The starting design is a nanobody modelled against a bacterial WD40-like beta propeller repeat protein.

Target: MKKQNSKENESITIDNPYLGQKPPGSTPEVFAPGMVSTEHRDLSGFFTPDMKEFYFTRKDLETGKWSLIVFKYENSQWQKSVVGPRVGRPIIAPDGKTMHLGRDYMKRTNTGWSEVKSLGPMFNREDWGIMRLSSSTKGTYVFDDYKSNDVIRISTLKNGKREEPRLLGKEINTGKYTAHPFIAPDESYLIWDSERDGGYGKSDLYISFRQNDGSWGAAINMGDKINTTFGESGGYVTPDGKYLFYNSGDLENKDIFWVDAQVIENLKHK

Starting nanobody: QVQLVESGGGLVQAGGSLRLSCAASGSILNDNDVGWYRQAPGKQRELVAAILVFGDKDYADSVKGRFTLSRDNAKNTVYLQMNSLKPEDTAVYYCNVIYKGSYWGQGTQVTVSS

In silico complex, binder last:
Amino acid sequence: MKKQNSKENESITIDNPYLGQKPPGSTPEVFAPGMVSTEHRDLSGFFTPDMKEFYFTRKDLETGKWSLIVFKYENSQWQKSVVGPRVGRPIIAPDGKTMHLGRDYMKRTNTGWSEVKSLGPMFNREDWGIMRLSSSTKGTYVFDDYKSNDVIRISTLKNGKREEPRLLGKEINTGKYTAHPFIAPDESYLIWDSERDGGYGKSDLYISFRQNDGSWGAAINMGDKINTTFGESGGYVTPDGKYLFYNSGDLENKDIFWVDAQVIENLKHK
Amino acid sequence: QVQLVESGGGLVQAGGSLRLSCAASGSILNDNDVGWYRQAPGKQRELVAAILVFGDKDYADSVKGRFTLSRDNAKNTVYLQMNSLKPEDTAVYYCNVIYKGSYWGQGTQVTVSS
């Protein structure tokens, strides 16, 4: 099949993309059963921008240890290895050179990743509990804070300087258990999870679209194909823009799910 | 094995509140995923709330919206705030690290009268 080669950051052919999995349509599916989603607790999947590395976190239920695991596309095959212990709730920046680890980060090196580094005192505060920090191409950070009764904050760059983080508005910070923000690389939308009146019983995925005046629009529940009576969390869109990933399941049995990202365009036009 | 001490149980009327504490020596609660479990008479022990070492929280359907977890790393303590209590919340409550082979403490009795 001939792939479109344009301004997308996709210059290398991958014979069996997405770990060789058949992509879903509009009905969500468990991602890579037996490879990624197993009897262990498997959460927080993301791809690098070149789509050649897939990361996720696993709690080994026999040892109780959390690890960061990667599948790398090498020699036309996806090969698994352990990166190291889990730190924070990891997600990669749009340039593929920074892995965010909540209040910490790692930088890409020639052989892998740097040591864990702090984002410094603006973010590393005793009164904040950051699980996930997500960034845009422009360097905007959105992040949660479980120590402040589960809120989401934002910090922009203005004239090259990091602005002090501020709370997002009521469109985002309404409901319970508000967490795990993902900002689109172009900042056109924000996804998070929360439990709200009118939802499907537990934390659901919500989306807000950036408005023409730069504000965040009303929260939109991402619908009953994605949101179930279980809890949904940790929404993430692949760098190629094609698939929404998230965690779903009950307290003891969560898996990584994926679905065609067309749902986002559909919700934008509602 | 590390002894975990649950406290804060008691008798309360429906609609009331209690705050349970889970404390251990050292850093074990701060370094591990911690769960609150409960066991009613004649029932199996069930996990009702979990807080992961990196702050993620999750709750069973039956308590979500009413129970809130928090962790004080400086005190090596995890709290379970229980609001809007119902008679079906009556149970012995246990905290434990979420790990194969963990041991159970004595628990703390919560009794909710109608």

Residues are numbered sequentially along each chain, not by an antibody scheme. Every structure and binding outcome here comes from computation, not measurement.

CDR2 makes much of the contact: F54 lies against the target's R86, V87 and G88, while D56, K57 and D58 pair with opposite charges on the target. In CDR1, D33 holds the target's K59 and W66, and CDR3 meets its K59, E62 and G64.

What does L52M+F54I do to predicted binding strength? Prediction: it falls sharply. The binder's L52 only grazes the target's W66, but F54 covers R86 through G88, and the variant has no reliable pose. Losing the ring may matter, though the two edits cannot be separated.

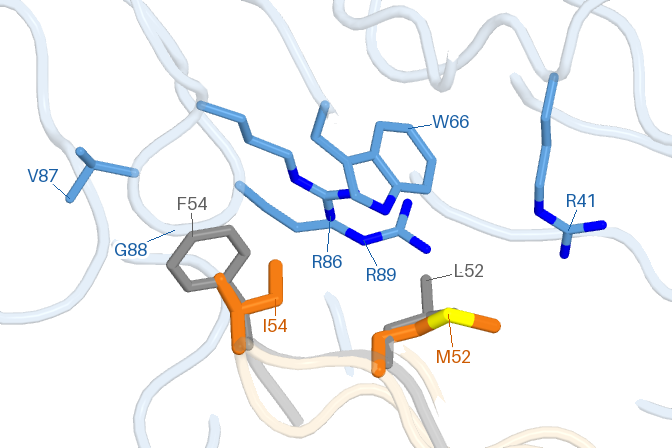
L52M+F54I near the target's W66 and R86 to R89, with old side chains gray, new ones orange and target residues blue. Dashes in these pictures mark polar contacts in a single prediction; only those that persist from model to model count as bonds in the text.

Is the nanobody expected to be a worse binder after F54E+G55I+D58W? Prediction: yes, much worse. No convincing pose emerges. The edits remove the F54 ring, add bulk where G55 skims the target's M131 and Y146, and give up D58's salt bridges to its R41 and K254. Any of these could contribute.

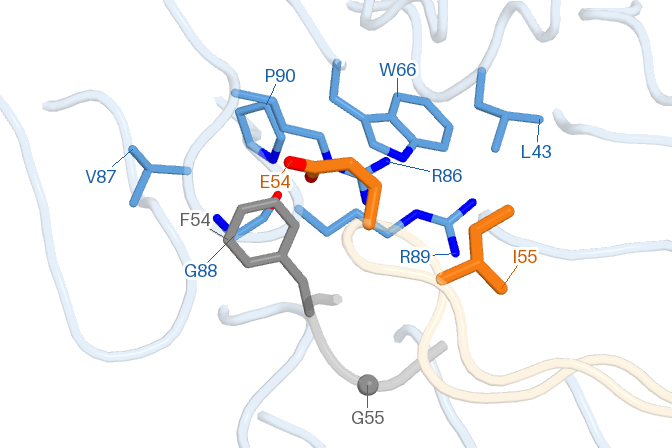
F54E+G55I, laid onto the earlier pose, near the target's W66 and R86 to P90.

Is predicted binding lower or higher after F54R+G55K? Prediction: far lower. Again the model cannot place the binder with confidence. Two positive side chains arrive near the target's R86 and R89, so repulsion is plausible, as is crowding at binder position 55.

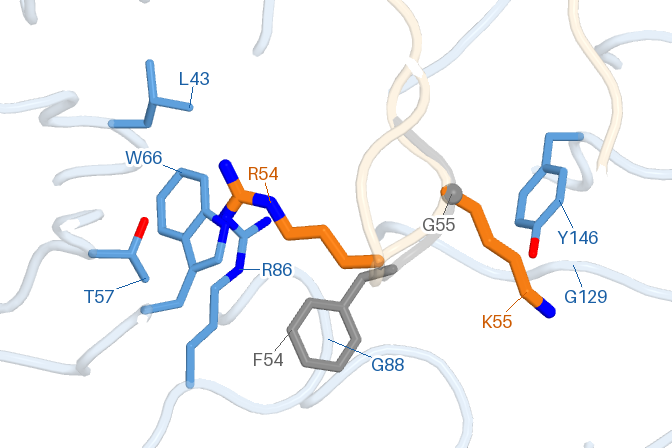
F54R+G55K, laid onto the earlier pose, near the target's W66, R86, G88 and Y146.

Should D31N+L52E+Y99D bind better or worse than the running best? Prediction: neither, it is about the same. The binder's E52 packs against the target's W66 and pairs with R86, while D99 trades contact with the target's G64 for a salt bridge to K59. Binder position 31 makes no steady contact either way. The new charge pairs bring no net gain, and the starting design stays.

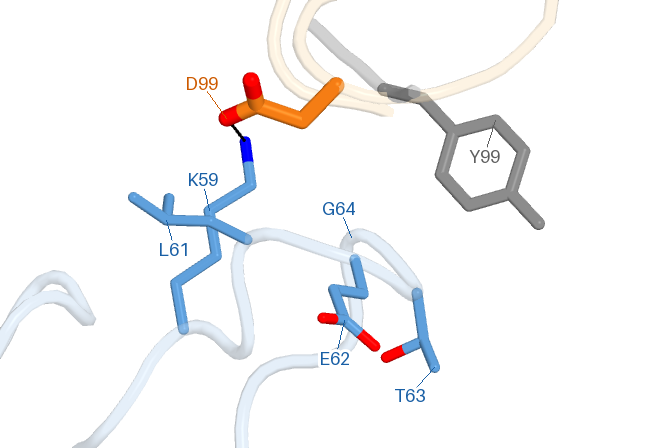
Y99D beside the target's K59 and L61 to G64.

Does I98T+K100R improve the modelled fit at the interface? Prediction: no, binding worsens greatly. In the running best, I98 makes a backbone hydrogen bond to the target's K59, and K100 pairs with its E62. Threonine and arginine could in principle do both jobs, so these contacts do not explain why the variant lacks a dependable pose.

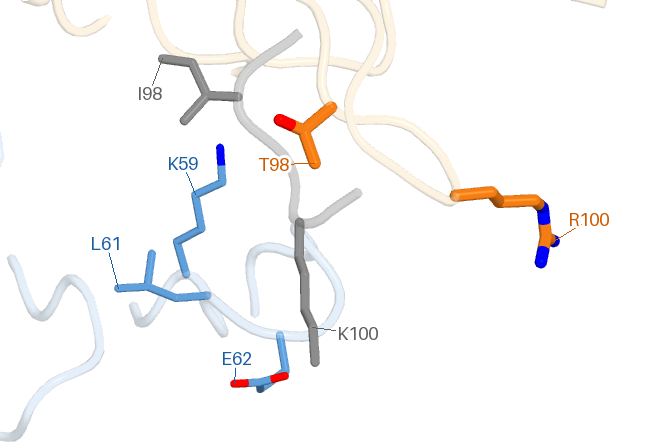
I98T+K100R, laid onto the earlier pose, near the target's K59, L61 and E62.

How does L52E+F54D alter modelled recognition of the target? Prediction: recognition improves. Once a lightly touching leucine, E52 forms salt bridges with the target's R41, R86 and R89. D54 swaps aromatic packing for salt bridges to R86 and R89. Matching this arginine cluster with acids seems to outweigh a few lost framework contacts. The pair is carried forward as the running best.

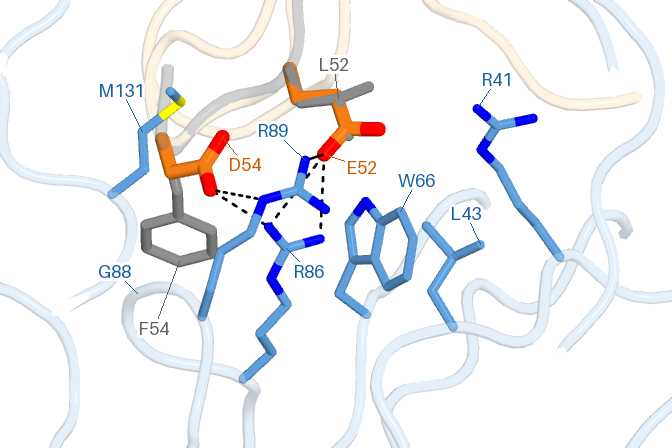
L52E+F54D among the target's R41, W66, R86 and R89.

What impact does D33Q+D58Y have on predicted binding strength? Prediction: it decreases steeply. The binder's D33 pairs with the target's K59 and hydrogen-bonds to W66, while D58 rests against its L251. With both acids gone, no credible pose remains. Glutamine cannot keep the salt bridge, a possible cause, but the bulkier tyrosine may share the blame.

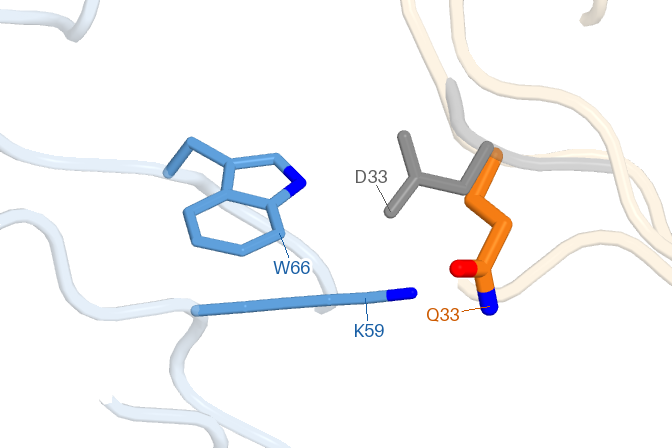
D33Q, laid onto the earlier pose, beside the target's K59 and W66.

Does D31N+V53P+K57R make for a worse binder in the model? Prediction: no, it binds better. P53 settles against the target's W66, which valine only brushed. In the running best, K57 just grazes the target's Y146, whereas R57 packs against it and pairs with D150. N31 has no steady contact. Either closer fit could account for the gain, and all three edits join the running best.

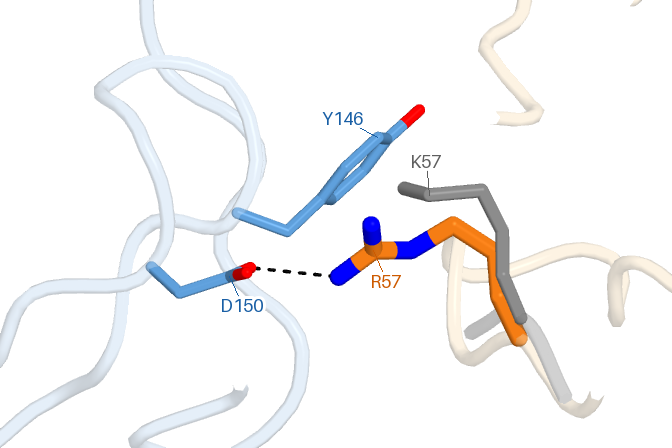
K57R beside the target's Y146 and D150.

Does I51L lower or raise predicted binding? Prediction: it lowers it. The binder loses a faint touch on the target's Y146, and its I98 exchanges a backbone hydrogen bond to K59 for packing against G64. These small changes offer no clear explanation, though the side chain's branching may help position CDR2.

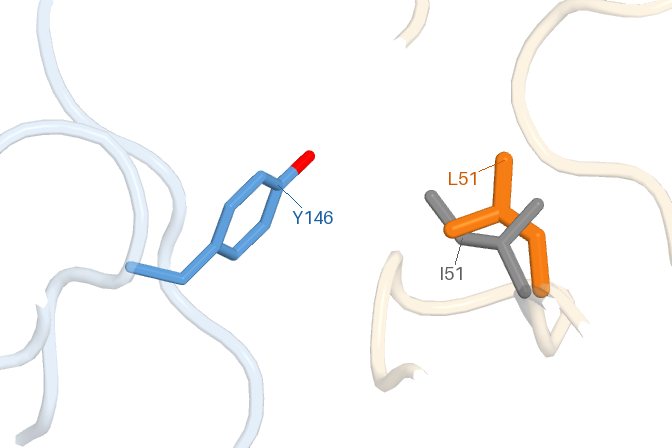
I51L near the target's Y146.

Would P53I+G55M be expected to bind better or worse than the running best? Prediction: worse. I53 still meets the target's W66, and M55 now packs against M131 and Y146, but the pose shifts. The binder's D33 loses its hold on W66, and its D56 lands near the target's like-charged D193. The added bulk may be displacing the binder.

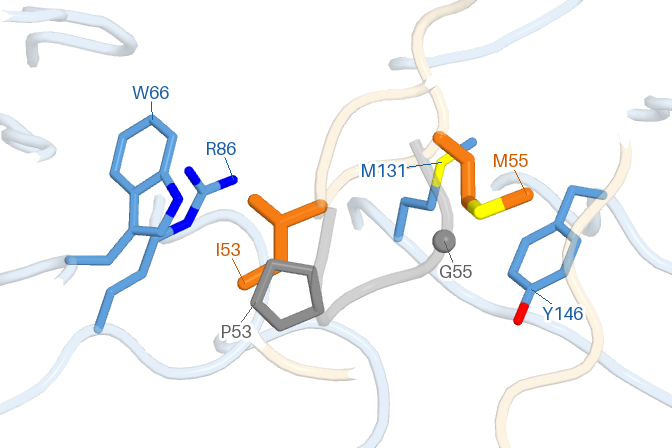
P53I+G55M near the target's W66, R86, M131 and Y146.

Does G55M alone improve modelled complementarity? Prediction: no, binding worsens markedly. Methionine packs against the target's Y146, but the binder's D56 stops packing against R89. Glycine's small size or backbone freedom probably suits this spot. The contacts leave unclear why the loss is milder alongside P53I.

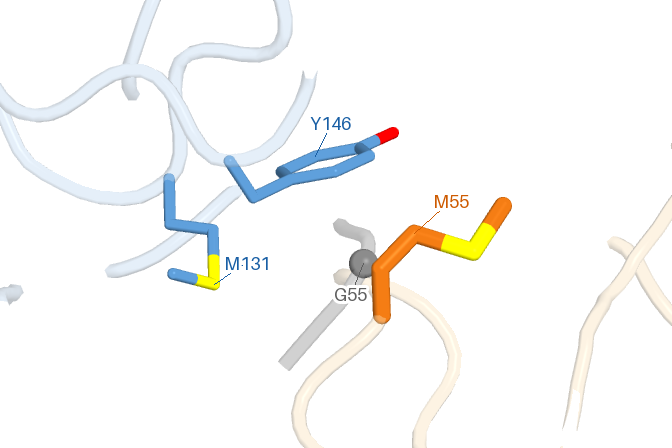
G55M beside the target's M131 and Y146.

How does D54Y+R57W change predicted recognition? Prediction: it worsens greatly. Y54 packs against the target's R86 and R89 without aspartate's salt bridges, and W57 leaves Y146 and D150 for Y177. The pose shifts, and the binder's E52 loses its bridge to R86. Aromatic packing appears a poor substitute for these charge pairs.

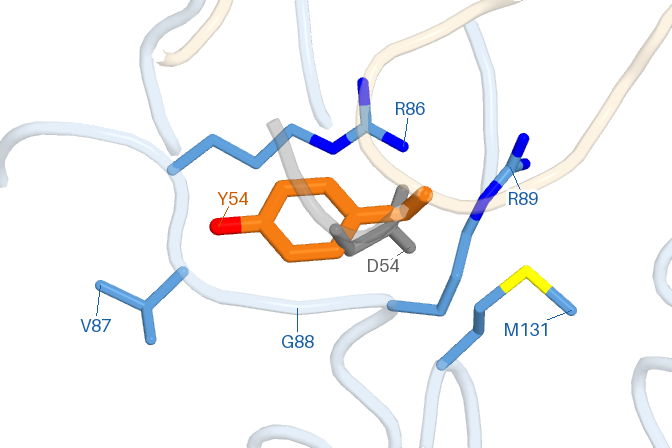
D54Y against the target's R86 to R89 and M131.

What effect does R57N have on computed binding strength? Prediction: a large decrease. Arginine lies against the target's Y146 and pairs with D150, while the shorter, neutral asparagine makes no steady contact. This lone edit suggests that binder position 57 needs reach, positive charge or both.

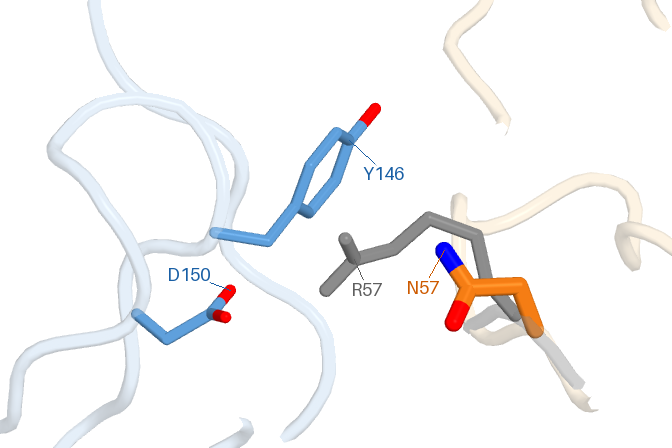
R57N near the target's Y146 and D150.

Is I98F expected to leave the binder worse than the running best? Prediction: no, it binds better. In place of a backbone hydrogen bond to the target's K59, F98 packs along its E62, T63 and G64. The binder's Y99 gains contact with the target's K65, and K100 forms a backbone hydrogen bond with T63. The broad ring seems to seat CDR3 against this loop, and I98F joins the running best.

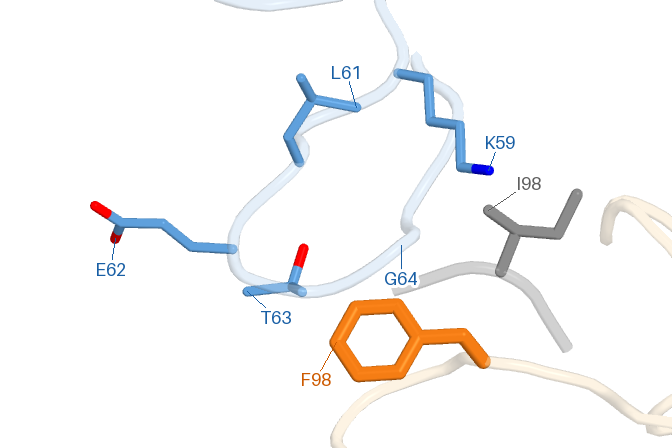
I98F beside the target's K59 and L61 to G64.

Is modelled binding lower or higher after I51V+D56Q+Y99F? Prediction: lower. Q56 keeps the hydrogen bond to the target's H180 but loses the salt bridge to R89. V51 no longer brushes the target's Y146, and F99 moves from its K65 to L61. The binder's R71 also loses backbone hydrogen bonds to Y146 and K147. The missing charge is one plausible cause among several.

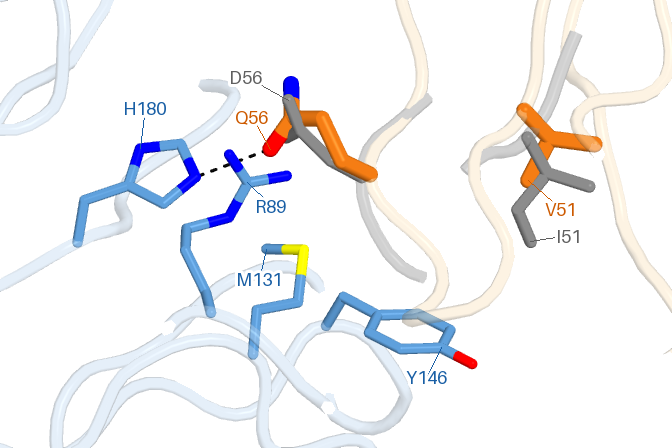
I51V+D56Q near the target's R89, M131, Y146 and H180.

Should D54F+Y99I bind better or worse than the running best? Prediction: much worse. F54 regains its original packing on the target's R86 through G88, but the salt bridges from this position disappear, as does E52's bridge to R89. I99 loses touch with the target's K65. The result fits a preference for aspartate at binder position 54, although Y99I may contribute.

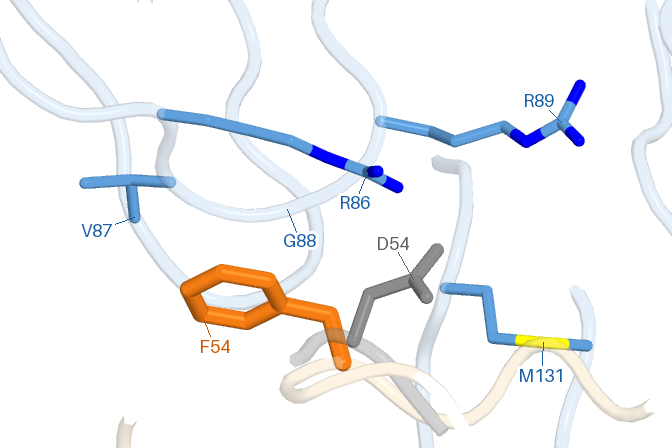
D54F against the target's R86 to R89 and M131.

The best design overall carries D31N+L52E+V53P+F54D+K57R+I98F. It has a confidently modelled interface and is predicted to bind far better than the start.

Final nanobody: QVQLVESGGGLVQAGGSLRLSCAASGSILNNNDVGWYRQAPGKQRELVAAIEPDGDRDYADSVKGRFTLSRDNAKNTVYLQMNSLKPEDTAVYYCNVFYKGSYWGQGTQVTVSS

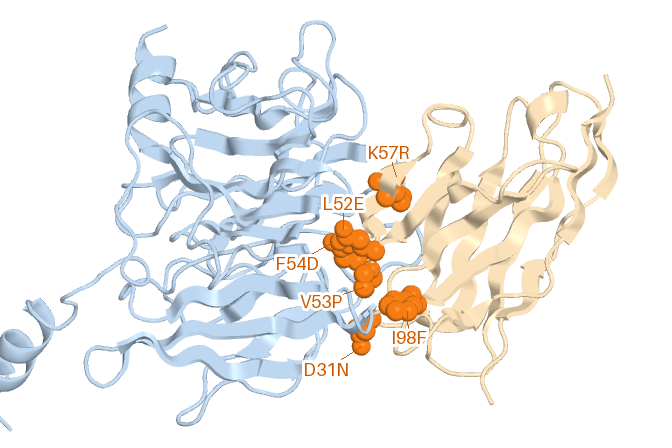
The final complex, with the target pale blue, the binder pale orange and side chains that differ from the start as orange spheres.

The predictions favor an acidic CDR2 facing the target's R41, R86 and R89: E52 and D54, which succeed as a pair, supported by D56. They favor arginine at binder position 57 to reach Y146 and D150, and phenylalanine at 98 along the target's E62 to G64 loop. The best design also uses D33 to hold the target's K59 and W66, with P53 against the same tryptophan, though neither is tested alone.

The clearest things to avoid are bulk at the binder's G55, a short neutral residue at 57 and leucine in place of I51. Variants that remove the acid at 33, 54 or 56 also fare worse, always alongside other edits. In these models, the target rewards matched charges around CDR2 and aromatic packing from CDR3.